Our starting design was a nanobody whose pose on the target could not be settled, so at the outset we had no trustworthy list of which residue touched what. The target was a response regulator receiver domain from Bacillales, the kind of domain that bacteria use to relay signals. No binding was measured for anything described here: the structures and the outcomes alike are computer predictions.

The target chain read: MEKIKVMLVDDNRELLDLMEEYFEDQSDLEVVGKAYNGNECIDFLNETIPDVLVLDIIMPHMDGLAVLSKIKENSKTKSVQVIMLTAFGQEDVTKKAVDLGASYFILKVSVK

The starting binder read: QVQLQESGGGLVQPGGSLRLSCAASGFTSSNYAVGWFRQAPGKEREFVAASRWSGGSTNYADSVKGRFTISTDNAKNTVYLQMNSLNSGDTAVYYCAAGAYVPSEREGFILFQYWGQGTQVTVSS

Predicted complex (target, then binder):
Amino acid sequence: MEKIKVMLVDDNRELLDLMEEYFEDQSDLEVVGKAYNGNECIDFLNETIPDVLVLDIIMPHMDGLAVLSKIKENSKTKSVQVIMLTAFGQEDVTKKAVDLGASYFILKVSVK
Amino acid sequence: QVQLQESGGGLVQPGGSLRLSCAASGFTSSNYAVGWFRQAPGKEREFVAASRWSGGSTNYADSVKGRFTISTDNAKNTVYLQMNSLNSGDTAVYYCAAGAYVPSEREGFILFQYWGQGTQVTVSS
Repeated sequence: MEKIKVMLVDDNRELLDLMEEYFEDQSDLEVVGKAYNGNECIDFLNETIPDVLVLDIIMPHMDGLAVLSKIKENSKTKSVQVIMLTAFGQEDVTKKAVDLGASYFILKVSVK
Repeated sequence: QVQLQESGGGLVQPGGSLRLSCAASGFTSSNYAVGWFRQAPGKEREFVAASRWSGGSTNYADSVKGRFTISTDNAKNTVYLQMNSLNSGDTAVYYCAAGAYVPSEREGFILFQYWGQGTQVTVSS
């Protein structure tokens, strides 16, 4: 059975390592790449097309909405299912992500 | 698969107490957190409380601090929300949620991916 190929994008390296562990515990998923900013994400997509992209909405330089827009405008990547990582207070950005074609959302909540 | 099912909602008078339960199953990784959210009619869903599944670190919204207590019983795979001194502002659908806890040097994160169906709490005056 072919596993679902997942790519993870967030500037928090510890978060991505734990998400990788979490997703690879799922027998039908495989993490095929990690990127720590939007530019690295786009560079990866030039070489490898995942089935699903988990994408942080707020990142420095090239944010998640810019990445999502680029993905959905490119015929090679527009079919990639994009799951956005969001936070409270980001409802306007979340609405824009839905309009741009995000498939699902995961709420990221900061705790001390 | 992670599954969450709330129970214990209902009608309660102001000043009263209510205990919500959430049956939680399917946790297969080491770093889980659990929490409660609520959504009043016409309002956005808001954070109420969160805890590490392993116990210890807890967080509360300012509006419930001192009145609500989140707890876990790992032996029963259950998350609780004890709600005391209820007022009309507490009327909402309450949701159990769970996800990965990500420790970080400056602050931790919880990725709430799994959600229950919700249970209605109504505080009538």

Binder residues were numbered straight along that chain, not by an antibody scheme. Most replacements fell in the binder's long third loop, CDR3, which runs up to about Tyr114. Each candidate was built on the incumbent, the best design so far.

The first candidate carried Ile110 to Pro, in CDR3. Ile110 was a greasy residue with no dependable contacts to report. On Ile110 to Pro, the prediction was weakened affinity for the target, and the incumbent stayed. The new pose was unsettled too. Proline is rigid and has no backbone NH to offer, which may have hurt the loop.

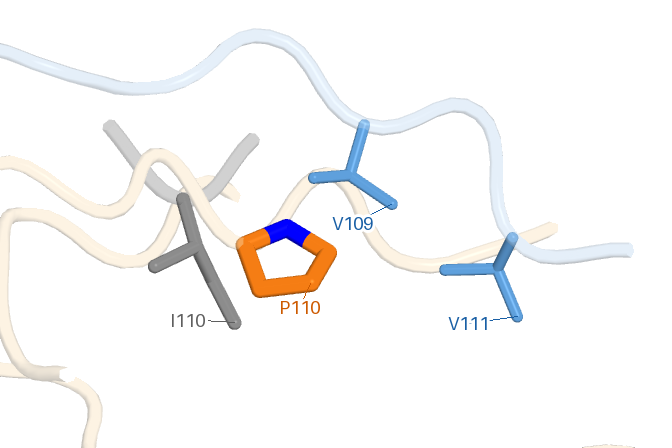
Ile110 to Pro, with the old side chain in gray, the new one in orange and target residues Val109 and Val111 in blue. The close-ups each come from a single predicted structure, whose polar contacts are dashed; the text follows the consensus of the predictions, so the two can differ.

Next came Phe109 to Ile, one position earlier in the loop. Phe109 was a large aromatic residue, its partners equally unclear. Judged against the incumbent, the variant's predicted hold on the target was neither firmer nor looser, so the incumbent stayed. No reliable contacts emerged, but both side chains are greasy, which may be why little changed.

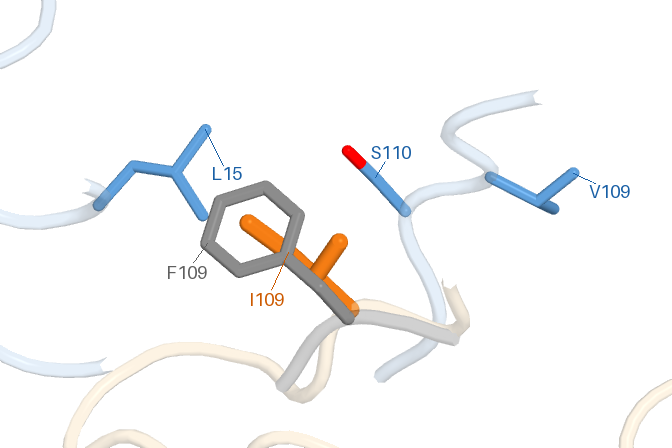
Phe109 to Ile, drawn with target residues Leu15, Val109 and Ser110.

The following candidate paired Glu107 to Asp with Phe109 to Val, both in CDR3 and both starting from unresolved contacts. Versus the incumbent, it was predicted to be about an equally good binder, and it was not carried forward. The pose remained open. Asp kept the negative charge and Val stayed greasy, so the chemistry had moved only a little.

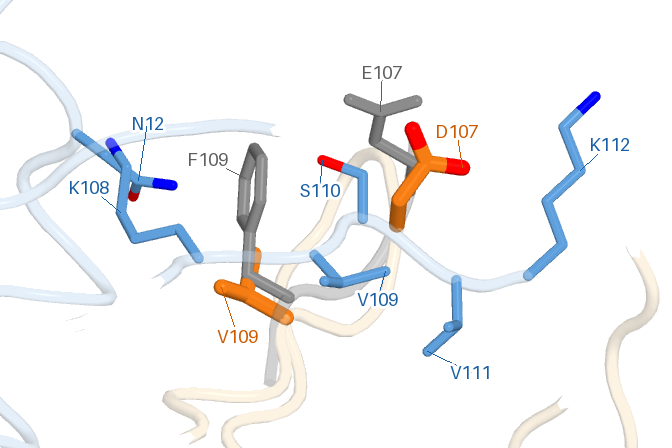
Glu107 to Asp and Phe109 to Val, near target residues Asn12, Lys108, Val109, Ser110, Val111 and Lys112.

Then four CDR3 replacements arrived together: Val102 to Ile, Glu107 to Ser, Ile110 to Thr and Phe112 to Glu. None of the old residues had a dependable partner. The group was predicted to weaken affinity for the target, and we kept the incumbent. With no settled pose, blame could not be assigned, though Thr and Glu did put polarity and charge where greasy side chains had been.

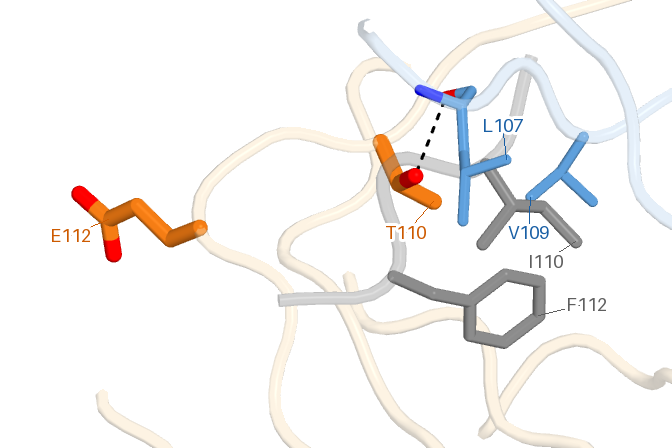
Ile110 to Thr and Phe112 to Glu, with target residues Leu107 and Val109.

Val102 to Tyr came with Glu107 to Thr. Val102 was small and greasy, Glu107 charged, and neither could be assigned a contact. Judged against the incumbent, this pair's predicted hold was looser, and it was dropped. Again no trustworthy pose appeared, so the contacts offered no explanation.

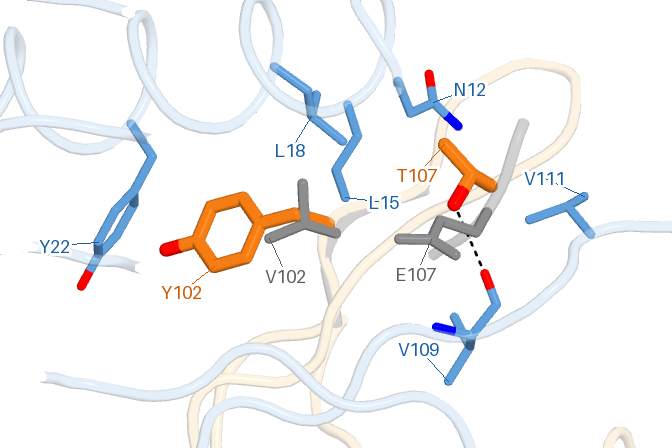
Val102 to Tyr and Glu107 to Thr, with target residues Asn12, Leu15, Leu18, Tyr22, Val109 and Val111.

Another foursome followed: Tyr101 to His, Pro103 to Leu, Phe112 to His and Tyr114 to Trp. All sat in CDR3, their contacts unknown. Versus the incumbent, this was predicted to be the weaker binder, and the incumbent held its place. The model could not place it firmly. His is more polar than Phe, which may have counted against it at 112, but the four were never separated.

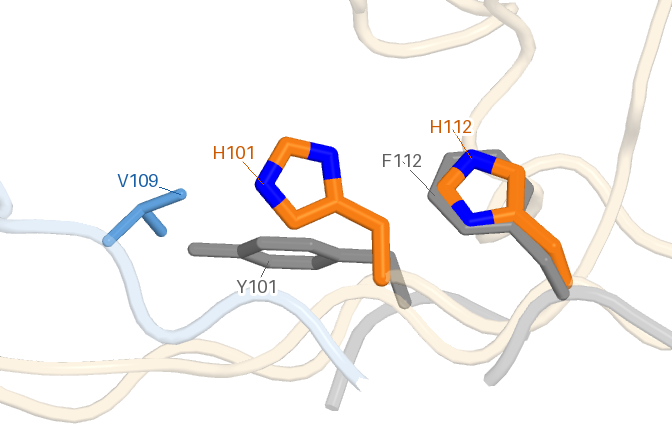
Tyr101 to His and Phe112 to His, with target residue Val109.

Phe109 to Leu and Phe112 to Leu took two aromatic rings out of CDR3 at once, again from positions without resolved contacts. The prediction was weakened affinity for the target, so the incumbent stayed. The pose was no clearer. Position 109 had already tolerated Ile, so the lost ring at 112 was one suspect, though Leu109 was another.

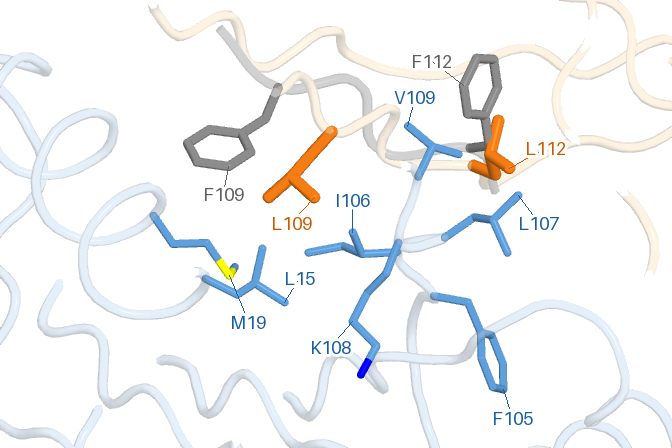
Phe109 to Leu and Phe112 to Leu, with Leu15, Met19, Phe105, Ile106, Leu107, Lys108 and Val109 of the target.

Phe109 to Tyr went in alone. It kept the ring and added a hydroxyl, at a spot whose partners were still unknown. Judged against the incumbent, the predicted hold was neither firmer nor looser, and nothing was carried forward. No dependable contact showed up for Tyr109; the close likeness of the two side chains may account for the tie.

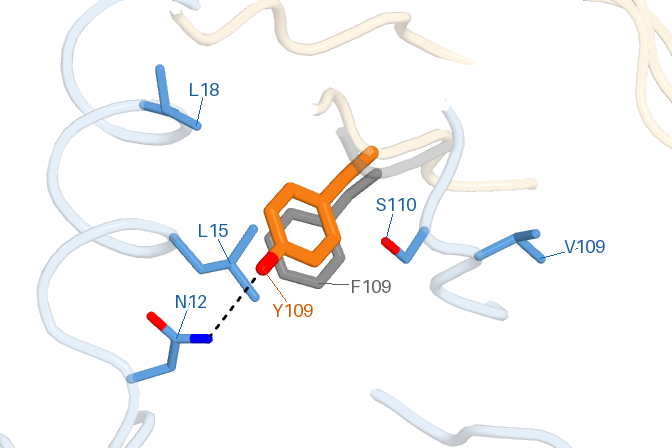
Phe109 to Tyr, with target residues Asn12, Leu15, Leu18, Val109 and Ser110.

The next candidate reached beyond CDR3, joining Asn31 to Val in the first loop, CDR1, with Val102 to Trp, Leu111 to Ser and Tyr114 to Val. No old contacts were dependable. Versus the incumbent, it was predicted to be the weaker binder, and it went no further. The pose stayed unresolved. Ser111 gave up a greasy side chain, a plausible cost, but one of four changes.

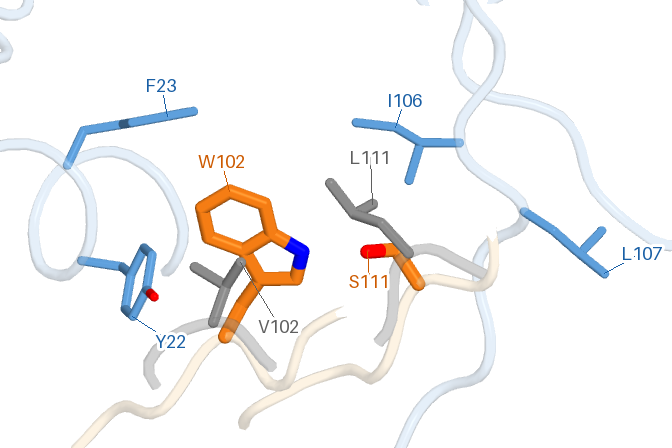
Val102 to Trp and Leu111 to Ser, with target residues Tyr22, Phe23, Ile106 and Leu107.

Val102 to Phe was then combined with Glu107 to Ser. The incumbent still gave no reliable contacts for either residue. This pair was predicted to improve affinity for the target by a wide margin, and it became the incumbent. Now contacts could be read. Phe102 nestled against the target's Leu15, Leu18, Met19 and Tyr22, while Ser107 only grazed Val111 and Lys112. An aromatic side chain suits such a greasy helix face, so Phe102 probably helped, although the pair was not split.

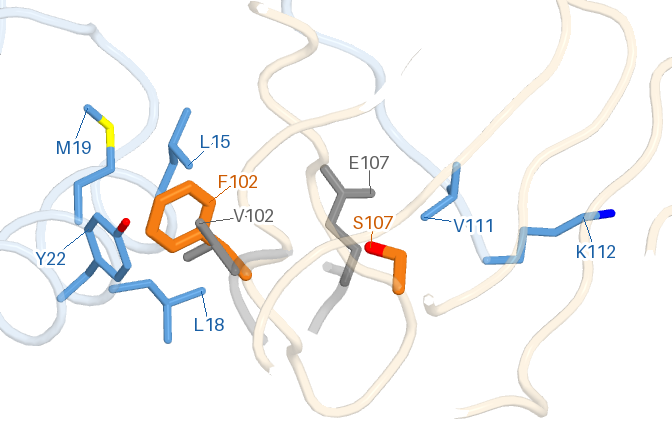
Val102 to Phe and Glu107 to Ser, with target residues Leu15, Leu18, Met19, Tyr22, Val111 and Lys112.

Arg106 to Glu came with Leu111 to Met. In the incumbent, Arg106 just brushed the target's Lys112, and Leu111 lay against its Met19, Ile106 and Lys108. Judged against that design, the predicted hold was looser, and the pair was rejected. Glu106 still just brushed Lys112, Met111 lost Lys108, and the binder's Glu44 lost a hydrogen bond to the backbone of the target's Gly89. Those losses fit the result, without showing which replacement mattered.

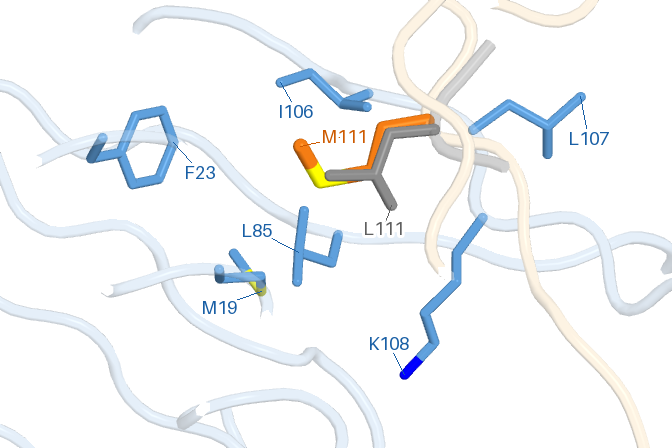
Leu111 to Met, with target residues Met19, Phe23, Leu85, Ile106, Leu107 and Lys108.

Phe109 to Val now returned on its own. Phe109 had been resting on the target's Asn12, Leu15 and Ser110. Versus the incumbent, the variant was predicted to be the stronger binder, and it took over. Val109 touched Leu15 and Lys108, and the binder's Tyr32 gained a hydrogen bond to the target's Tyr22. That bond may have contributed, but the contacts at 109 alone did not explain the gain.

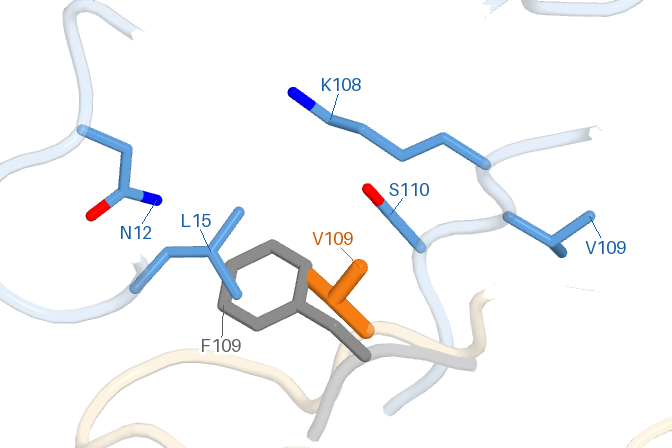
Phe109 to Val, with target residues Asn12, Leu15, Lys108, Val109 and Ser110.

Four more CDR3 changes came as a set: Ala100 to Thr, Ser107 to Tyr, Val109 to Leu and Ile110 to Leu. Ala100 had packed against the target's Tyr22, Ser107 had grazed Val111, and Val109 had met Leu15 and Lys108. Ile110 had paired backbone to backbone with the target's Val109 and leaned on Val111. The set was predicted to weaken affinity for the target severely, and the incumbent stayed. The pose was no longer dependable, so the cause could not be isolated.

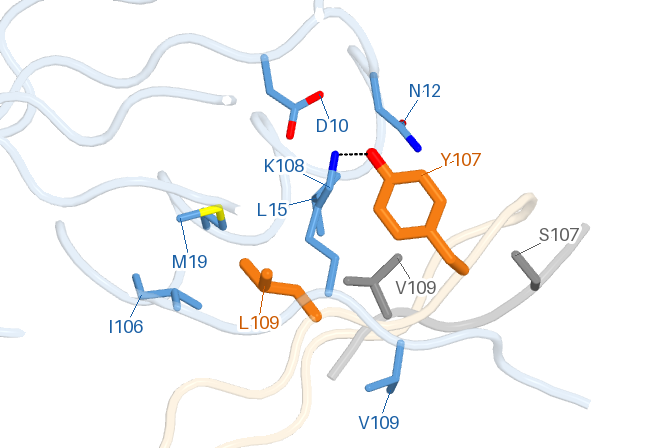
Ser107 to Tyr and Val109 to Leu, with Asp10, Asn12, Leu15, Met19, Ile106, Lys108 and Val109 of the target.

Asn59 to Pro, in the second loop, CDR2, joined Phe112 to Trp. Asn59 had packed on the target's Val111; Phe112 had packed on Val109 and shared a backbone hydrogen bond with Leu107. Judged against the incumbent, the predicted hold was looser, so neither was kept. Pro59 merely skimmed Val111, whereas Trp112 kept the backbone bond and also touched Leu107. The thinner contact at 59 may have been the cost.

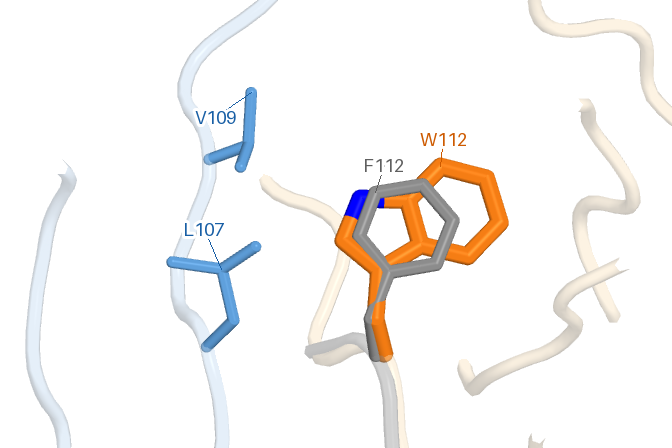
Phe112 to Trp, with target residues Leu107 and Val109.

Gly108 to Arg stood alone. Gly108, with no side chain to speak of, had contributed a backbone pairing with the target's Val111. Versus the incumbent, the variant was predicted to be about an equally good binder, and it was not adopted. The pairing survived, and Arg108 added packing on Val111 and Lys112 plus a hydrogen bond to Lys112's backbone. Gln113's backbone also gained a bond to the target's Tyr104. Two positive charges side by side, Arg and Lys, may have cancelled the benefit.

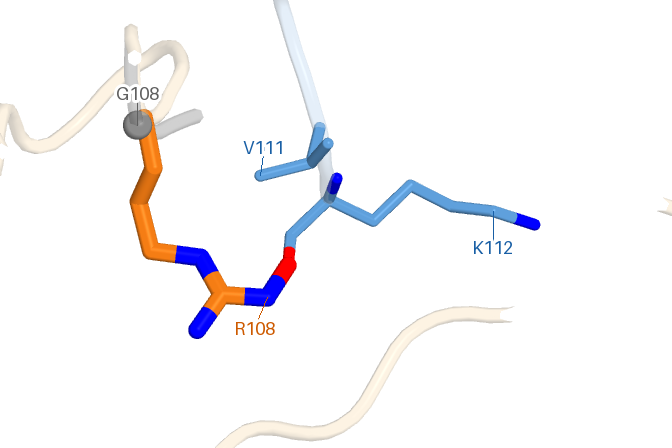
Gly108 to Arg, with target residues Val111 and Lys112.

Ala100 to Val, Phe102 to Thr, Arg106 to Asp and Val109 to Phe came together. Ala100 had packed on the target's Tyr22, Phe102 on Leu15, Leu18, Met19 and Tyr22, and Val109 on Leu15 and Lys108; Arg106 had no lasting contact. The group was predicted to weaken affinity for the target drastically, and the incumbent remained. No dependable pose survived. Small, polar Thr is a poor match for that greasy helix face, a likely but unisolated cause.

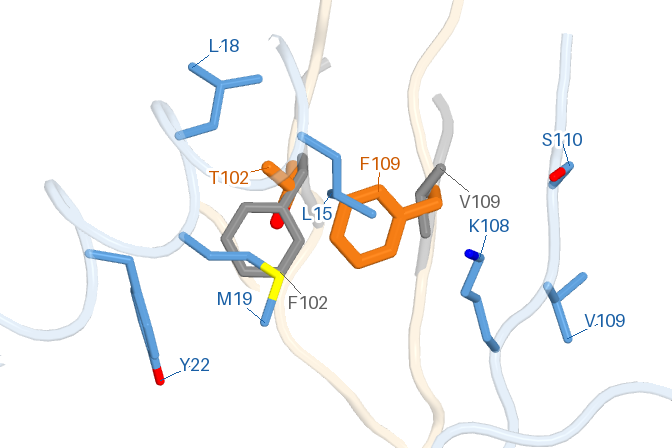
Phe102 to Thr and Val109 to Phe, with Leu15, Leu18, Met19, Tyr22, Lys108, Val109 and Ser110 of the target.

The next set spanned all three loops: Thr28 to Leu, Asn59 to Trp, Phe102 to Leu and Val109 to Tyr. Thr28 had made no lasting contact, Asn59 had packed on the target's Val111, and Phe102 and Val109 had held the contacts just described. Judged against the incumbent, the predicted hold was firmer, and all four were carried forward. Tyr109 formed hydrogen bonds to Asn12 and Glu14 while packing on Leu15, Leu18 and Ser110. Trp59 stayed on Val111, Leu102 kept all its partners but Leu15, Leu28 touched nothing lasting, and Tyr32's bond to Tyr22 disappeared. Tyr109's mix of ring and hydroxyl probably helped, but credit belongs to the set.

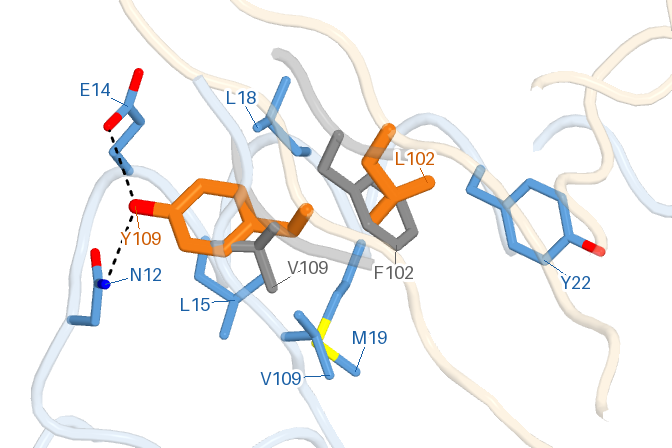
Phe102 to Leu and Val109 to Tyr, with target residues Asn12, Glu14, Leu15, Leu18, Met19, Tyr22 and Val109.

Ala100 to Tyr was paired with Gln113 to Glu. Ala100 had sat against the target's Tyr22, and Gln113 against its Ile106. Versus the incumbent, this was predicted to be by far the weaker binder, and it was turned down. Tyr100 still met Tyr22, but Glu113 moved to Tyr104 and the whole pose shifted. Tyr's added bulk or Glu's charge could be responsible.

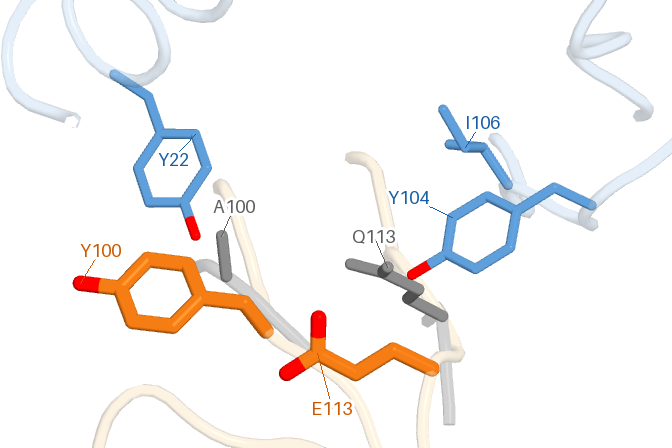
Ala100 to Tyr and Gln113 to Glu, with target residues Tyr22, Tyr104 and Ile106.

The best design overall was therefore the one with Leu28, Trp59, Leu102, Ser107 and Tyr109, predicted to be far stronger than the start: QVQLQESGGGLVQPGGSLRLSCAASGFLSSNYAVGWFRQAPGKEREFVAASRWSGGSTWYADSVKGRFTISTDNAKNTVYLQMNSLNSGDTAVYYCAAGAYLPSERSGYILFQYWGQGTQVTVSS

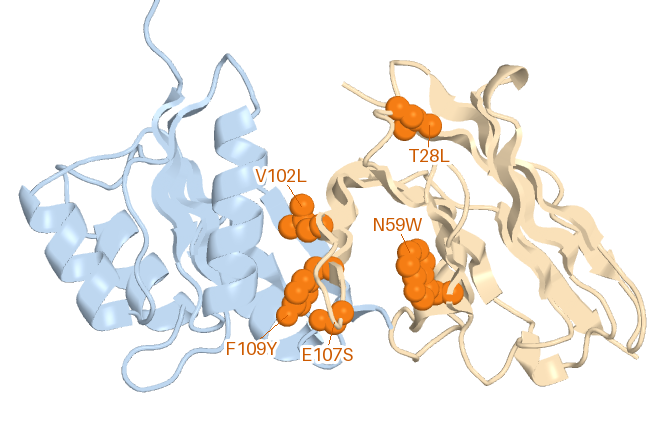
The whole final complex, target pale blue and binder pale orange, with side chains that differ from the start as orange spheres.

So what did this target want? The predictions favored a CDR3 lying between a greasy helix face (Leu15, Leu18, Met19, Tyr22) and the strand from Ile106 to Val111. At binder position 102 they favored a greasy side chain, Phe and then Leu; Thr, Tyr, Trp and even Ile appeared only in losing groups. Position 109 was forgiving, and Tyr ended up there, reaching polar Asn12 and Glu14 as well as the leucines. Position 110 favored Ile, since Pro alone did harm, and 111 and 112 favored keeping Leu and Phe, because every group that changed them lost. Gly108 needed only its backbone, and Arg there brought no gain. Ala100 was best left small, as larger residues came only with heavy losses, though never alone. At 59, Trp suited Val111 and Pro came in a losing pair. Outside the loops, Phe37, Phe47 and Trp115 added greasy contact with the target's Phe88 and Leu107. Glu44 bonded to Gly89's backbone but sat close to Glu91, a like charge that remained a possible weak spot. What the predictions favored avoiding was polarity or charge against the greasy helix face and the strand, and proline where CDR3 pairs with that strand.